Scientist: Which surface of the target does the binder cover?

Colleague: The target is a CENP-V/GFA domain-containing protein from Agaricomycetes, possibly just one domain of it. The site spans the loop at the start of the chain, neighbouring strands, and some nearby loop and helix residues. Every structure and outcome here comes from computer prediction, with nothing measured in an assay.

Scientist: The target sequence is MTIKPITGHCLCGKVSYTIDAEHRGAGICHCEPCRRGSGAVYSLVIVVPRNSVTITGPSKEYLTDADSGKPAHRIFCPNCGSQIANNPDSDTSVTFIKAGTLDAEIRNTLKPEFEVYTDFRLPYINATYGEQYKRGKN

The binder is a nanobody, numbered sequentially along its chain, and it starts as QVQLQESGGGLVQPGGSLRLSCAASGSISGANLVGWYRQAPGKQREPVAISVVGGRLMYAEPVKGRFTISRDNAQNKVYLQMNSLKPEDTAVYYCWLKLFGTSKESWGQGTQVTVSS

The two are predicted to dock like this:
């Protein structure tokens, strides 16, 4: 097992992060805030312990309402717009890292293990991955 | 691209000590990660010690308690103090870093450490 932290950065490089734990899996969210926030037709993330993440640089956060009834803190680079992470208040023990910002060595090897909000999956997205949840887990 | 130059390798008897130094051509205060890898003959290059931005230090299990990584951001130098050396520590040791905002790694050319009677 390597001691090398997981790393990633925004498009312009002004915001970077390290994660000093193994990630707990990858998943896909089809909810509207994830689509709007990322500008993509779904959001693929890895799940990591909140306390393993160090974000460095001039990041900002945007607070969104979530279907859980508790807000989510969406971390982004204000210079280039890249969405970095989502810190949900519904589970303060985890952070969801936007997989597109990961360095290639980890990003390219991910195997998504679950999808959430599959009721909102767009009809032209045909592949499915792992466990399927019509709404959030629970 | 930051250029890295190692020094301080050599031949040492089991139980001895060496201190490796790495001089960087640019600031290392902007590095997400700085550290040392090693490659023994016929083996893959492996991380040995990594200093994470924010002060966390990570060590491979075989070297814990024997090796200490440190850095001098003002002088752009990274050090590896190696104590209680064993024949199994024989390898080429590489200085390594990853700067903020890039996935690219910078490597030194390596310095040989040989632990033998």

The first step changes the binder's glycine 101 to serine, in CDR3. What happens?

Colleague: That replacement is predicted to be harmful. Serine adds a small polar side chain and restricts the backbone, but neither the starting design nor this variant settles reliably on the target, so no contact explains the drop. The start remains our working design.

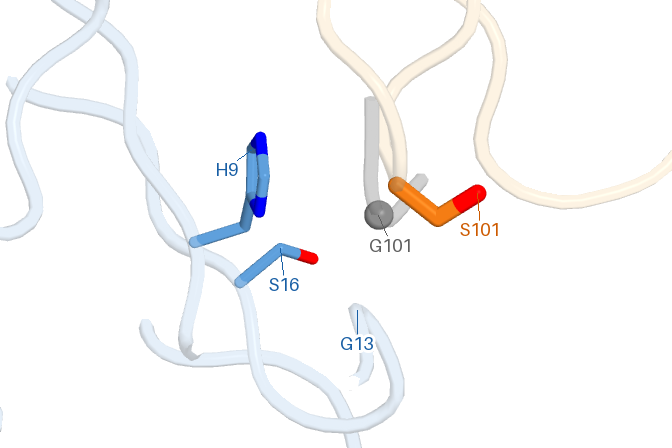
Glycine 101 to serine near target His9, Gly13 and Ser16, with the old side chain gray, the new one orange and target residues blue. Dashes in these pictures mark polar contacts in a single prediction; the text follows the consensus of the predictions, so the two can differ.

Scientist: What about leucine 33 to tyrosine in CDR1, with serine 103 to glycine in CDR3?

Colleague: The pair is predicted to be harmful. One replacement adds an aromatic ring and the other removes a hydroxyl group. The binder's placement stays uncertain, and I can't assign the loss to either.

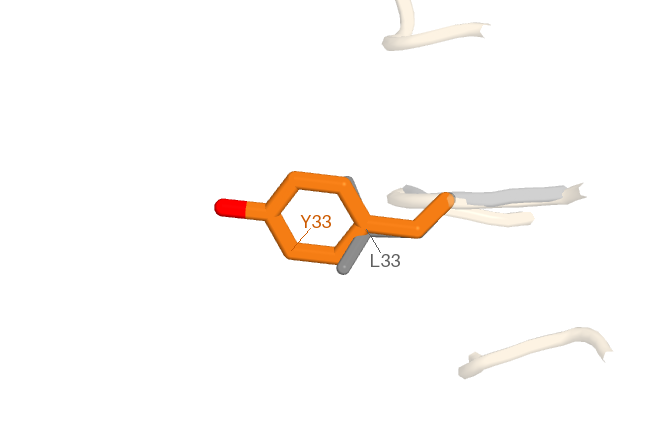
Leucine 33 to tyrosine, with the old binder laid onto the new pose and no target residue close enough to draw.

Scientist: And methionine 58 to phenylalanine, in CDR2?

Colleague: Harmful, according to the prediction. A flexible hydrophobic chain becomes a rigid ring, though without a dependable arrangement on the target I can't say why that matters. Met58 stays.

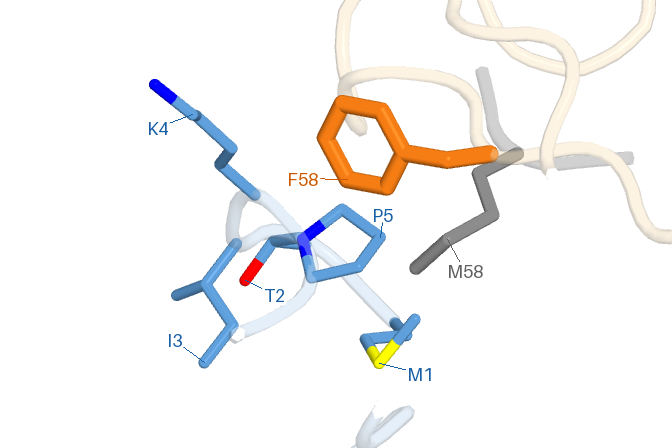
Methionine 58 to phenylalanine beside target Met1, Thr2, Ile3, Lys4 and Pro5.

Scientist: Suppose we change valine 53 to leucine in CDR2, and tyrosine 59 to threonine just beyond it.

Colleague: Together they are predicted to be harmful. The first side chain grows and the second shrinks, yet the binder finds no clear seat, leaving the cause open.

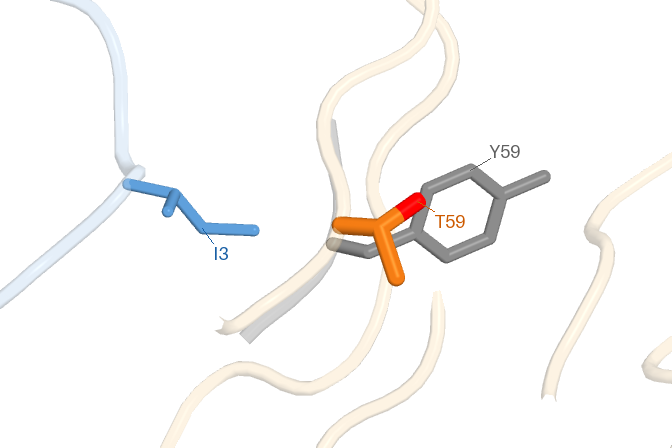
Tyrosine 59 to threonine near target Ile3.

Scientist: How does leucine 33 to isoleucine fare?

Colleague: Even this modest replacement is predicted to be harmful. Isoleucine is the same size but branches nearer the backbone. Shape may therefore matter here, although there are no trustworthy contacts to confirm it.

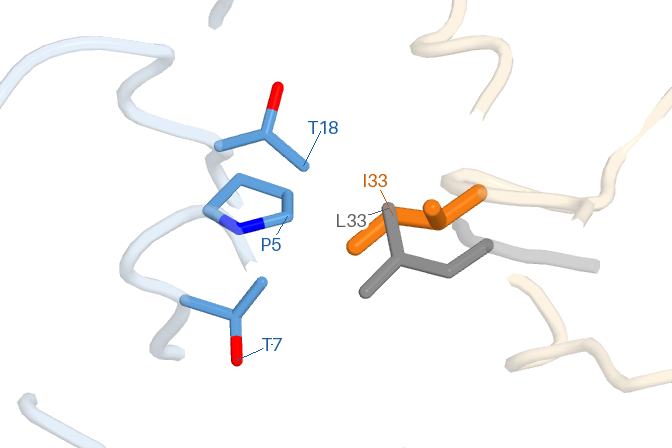
Leucine 33 to isoleucine beside target Pro5, Thr7 and Thr18.

Scientist: Next is lysine 98 to isoleucine, in CDR3.

Colleague: It is predicted to be harmless, leaving things about level. The positive charge goes, and the isoleucine only grazes target Lys4. With nothing gained overall, the working design keeps its lysine.

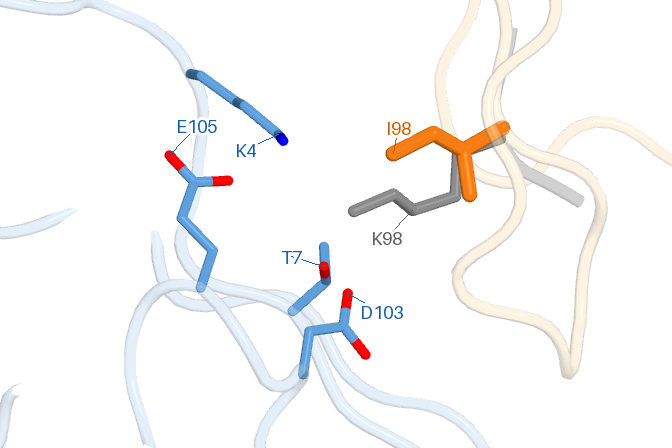
Lysine 98 to isoleucine with target Lys4, Thr7, Asp103 and Glu105.

Scientist: What of methionine 58 to isoleucine, combined with glycine 101 to histidine?

Colleague: The prediction calls that step harmful. It brings a branched chain into CDR2 and a ring into CDR3, but the docking remains too uncertain to show which is responsible.

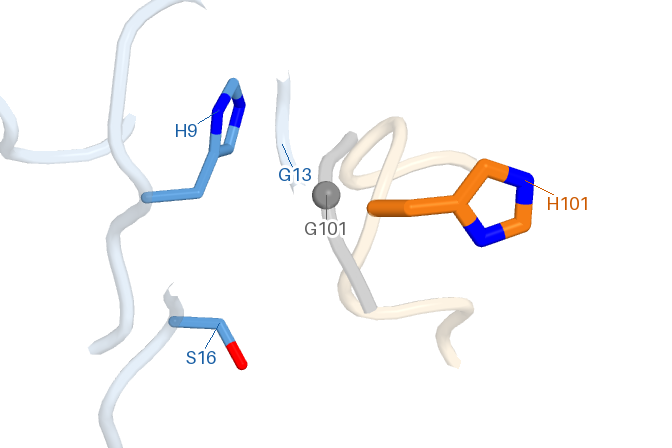
Glycine 101 to histidine near target His9, Gly13 and Ser16.

Scientist: And lysine 98 to arginine, with glycine 101 to asparagine?

Colleague: This combination is predicted to be harmful. Arginine preserves the charge, while asparagine adds a polar amide where there was no side chain. Again, no reliable interface emerges to explain the result.

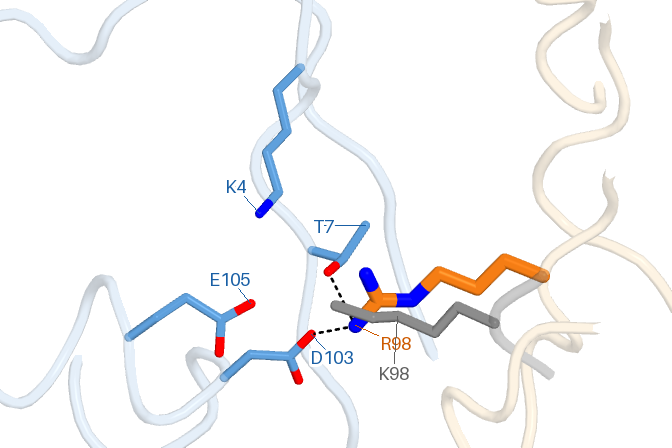
Lysine 98 to arginine with target Lys4, Thr7, Asp103 and Glu105.

Scientist: Take valine 52 to threonine in CDR2, with serine 103 to glycine.

Colleague: Those replacements are predicted to be harmful together. Threonine keeps valine's shape but is more polar, and glycine loosens CDR3. The binder's position is still unresolved, so their effects can't be separated, and we stay with the start.

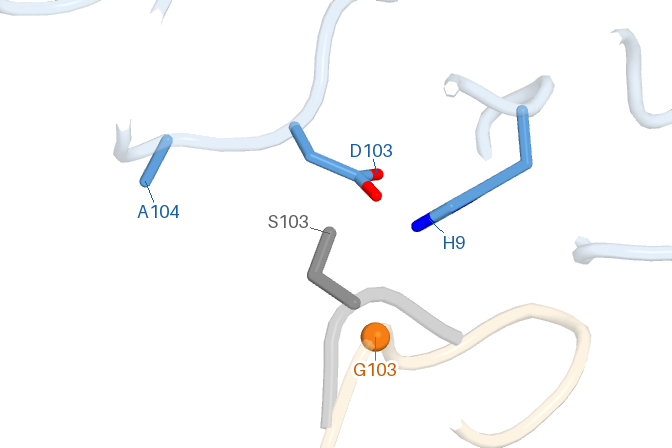
Serine 103 to glycine near target His9, Asp103 and Ala104.

Scientist: What does valine 52 to leucine do?

Colleague: It is predicted to be helpful. The binder now takes up a defined position, with its Leu52 resting against target Pro5. Proline's ring offers a nonpolar surface, and the longer leucine plausibly reaches it better than valine can. This becomes the working design.

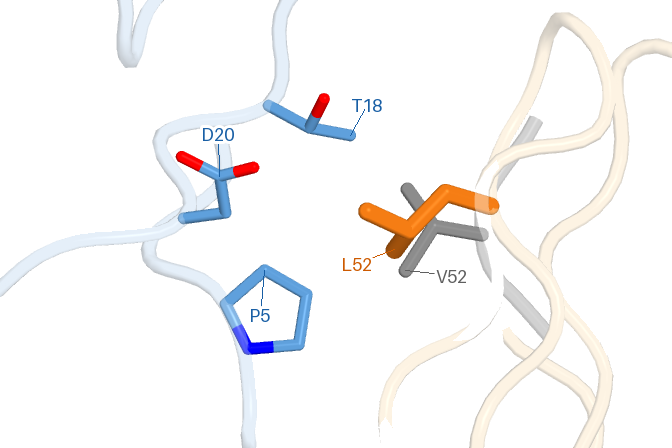
Valine 52 to leucine beside target Pro5, Thr18 and Asp20.

Scientist: On that background, how does glycine 101 to serine do?

Colleague: It is predicted to be very harmful. In the working design, the backbone of Gly101 hydrogen bonds to target His9 and Ser16. With serine, the whole placement becomes uncertain. Perhaps the loop, as it sits here, can't accommodate a side chain while holding those bonds. We keep glycine.

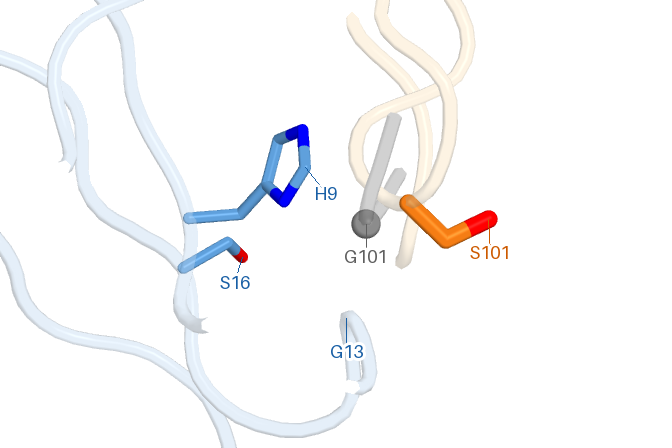
Glycine 101 to serine with target His9, Gly13 and Ser16.

Scientist: Back in CDR2, what about valine 53 to proline?

Colleague: That step is predicted to be helpful. The valine only brushes target Thr56, whereas proline nestles against target Thr18. The binder's Arg56 also gains contact with target Ser52 and hydrogen bonds to Thr54 and the backbone of Asn51. Binder Ser103 loses its packing against target Asp103, but an unfavorable approach between the two chains' Glu105 residues, both negative, disappears too. Proline may stiffen CDR2 in a shape that suits this surface. Pro53 joins Leu52 in the working design.

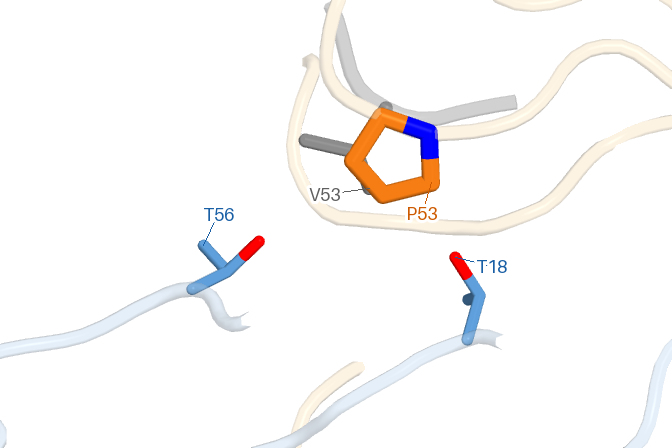
Valine 53 to proline with target Thr18 and Thr56.

Scientist: With the proline in place, what comes of glycine 101 to serine?

Colleague: Once more it is predicted to be very harmful. Glycine's backbone bonds to target His9 and Ser16 are present beforehand, and afterwards the binder has no dependable position. Altering CDR2 evidently doesn't make serine acceptable in this version of CDR3.

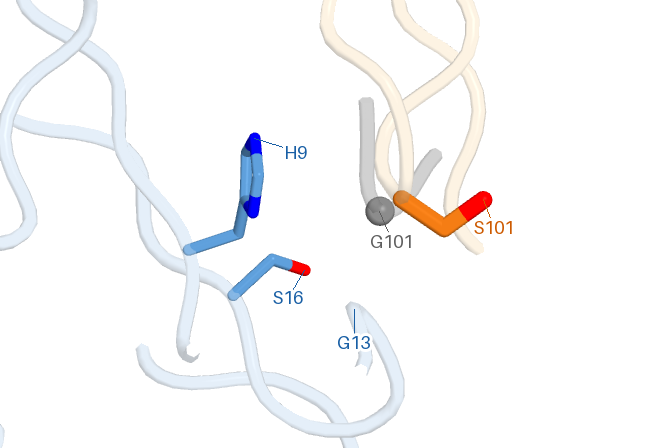
Glycine 101 to serine alongside target His9, Gly13 and Ser16.

Scientist: How about leucine 52 to tyrosine, plus serine 103 to glutamine?

Colleague: The predicted effect is severely harmful. In the working design, Leu52 lies against target Pro5 and binder Ser103 hydrogen bonds to target Asp103. Both side chains grow, and the defined arrangement is lost. The ring might crowd Pro5, or glutamine might be too long for serine's bond, so neither can be singled out.

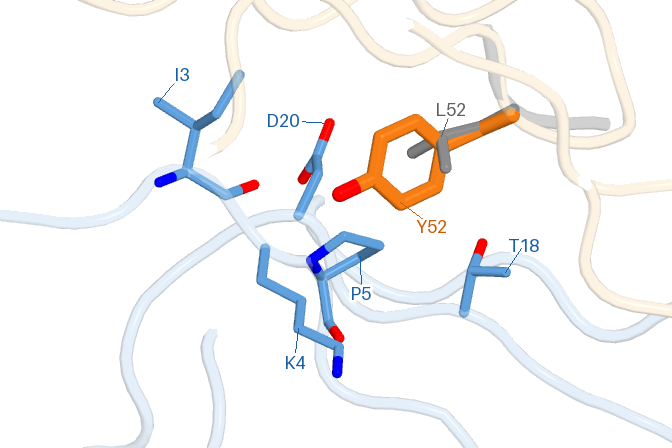
Leucine 52 to tyrosine, with the variant laid onto the earlier design's pose beside target Ile3, Lys4, Pro5, Thr18 and Asp20.

Scientist: Now phenylalanine 100 to alanine, together with glycine 101 to serine, both in CDR3.

Colleague: This pair is predicted to be helpful. Phe100 lies across target Lys14, Ser16 and Thr56, while alanine only skims His9 and Ser16. Ser101 keeps the backbone bond to target His9, gives up the one to Ser16, and fits against Gly13. In CDR1, Ala31 gains contact with target Thr56, and Leu33 with Pro5 and Thr7. Those gains come with losses: binder Lys98 stops packing against target Thr7, and binder Glu105 loses a salt bridge to target Lys4.

Serine alone is harmful whenever Phe100 is beside it, so its effect depends on its neighbour. Removing the ring may let CDR3 resettle and CDR1 draw closer. Alanine is never tried alone, so the credit belongs to the pair, and both enter the working design.

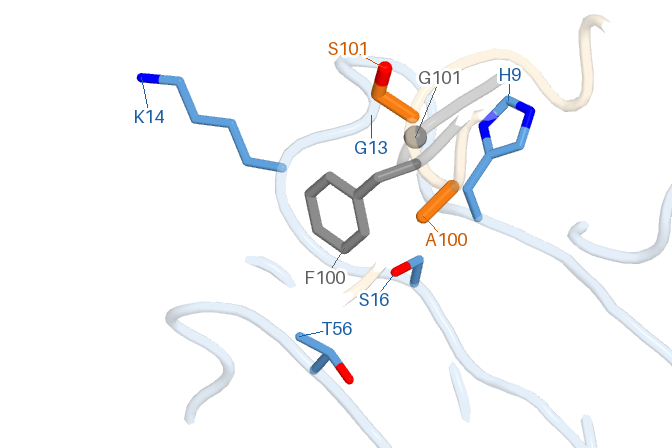
Phenylalanine 100 to alanine and glycine 101 to serine, with target His9, Gly13, Lys14, Ser16 and Thr56.

Scientist: What follows from glycine 54 to lysine in CDR2 and threonine 102 to serine in CDR3?

Colleague: They are predicted to be harmless, with no real change. The lysine leans on target Thr54, which glycine scarcely reaches, and binder residue 102 just grazes target His9 either way. Meanwhile Leu52 loses contact with target Asp20, which may offset the gain. The working design stands.

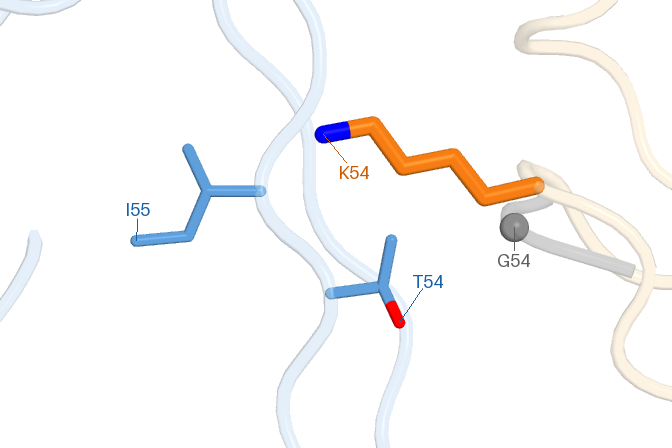
Glycine 54 to lysine beside target Thr54 and Ile55.

Scientist: And leucine 52 to tryptophan, with alanine 100 to serine?

Colleague: That is predicted to be strongly harmful. Leu52 fits against target Pro5 and Asp20, and Ala100 lightly touches His9 and Ser16, but the variant can't be placed with any assurance. As with tyrosine, a large ring at binder position 52 may not fit. Each ring comes with another replacement, though, so that remains an inference.

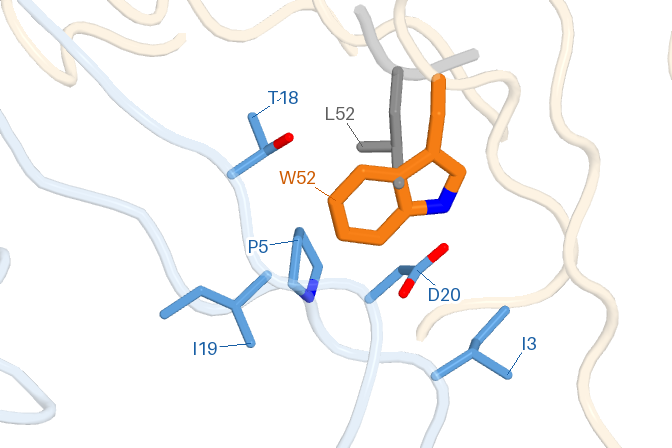
Leucine 52 to tryptophan near target Ile3, Pro5, Thr18, Ile19 and Asp20.

Scientist: What about leucine 33 to methionine, with proline 53 to serine?

Colleague: The prediction is that they are very harmful. Methionine retains leucine's contacts with target Thr7 and Thr18 but loses Pro5. Serine trades proline's snug fit against Thr18 for glancing contacts with target Thr18, Thr54 and Thr56. Both side chains are more flexible, and looser packing could explain the loss, though I can't divide it between them.

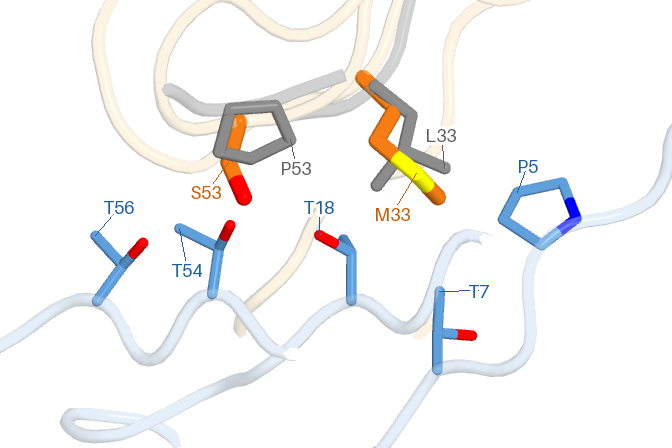
Leucine 33 to methionine and proline 53 to serine, with target Pro5, Thr7, Thr18, Thr54 and Thr56.

Scientist: Which design is best overall?

Colleague: The working design carrying Leu52, Pro53, Ala100 and Ser101. It is predicted to be far better than the start, with a confidently modelled interface. Its sequence is QVQLQESGGGLVQPGGSLRLSCAASGSISGANLVGWYRQAPGKQREPVAISLPGGRLMYAEPVKGRFTISRDNAQNKVYLQMNSLKPEDTAVYYCWLKLASTSKESWGQGTQVTVSS

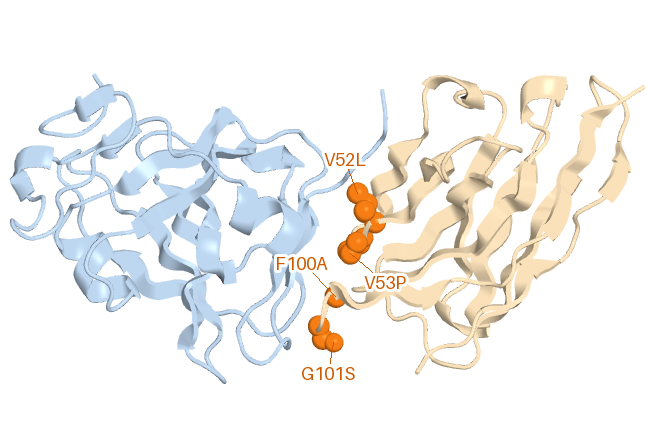
The whole final complex, with the target pale blue, the binder pale orange and side chains that differ from the start as orange spheres.

Scientist: So what does this target want from a binder?

Colleague: The predictions favor moderately sized nonpolar side chains over the start of the target's chain. Binder Leu33, Ile50, Leu52 and Met58 gather around target Pro5, while Ile50, Met58 and framework Pro47 cover Ile3. Binder Pro53 and Leu33 meet target Thr18, and Ala31 meets Thr56.

Around that patch, they favor polar partners. Binder Arg56 forms a salt bridge with target Asp20 and hydrogen bonds to Asn51 and Thr54. Binder Lys98 pairs with target Asp103 and bonds to Thr7, although its value isn't tested in this final setting. Target His9 takes hydrogen bonds from binder Ser103 and the backbone of Ser101, and Ser103 also bonds to target Asp103.

In the binder, the predictions argue against serine at 101 while phenylalanine remains at 100, and favor alanine and serine there together. More tentatively, they suggest avoiding large rings at 52, replacements for Leu33 or Pro53, and a negative charge close to target Glu105.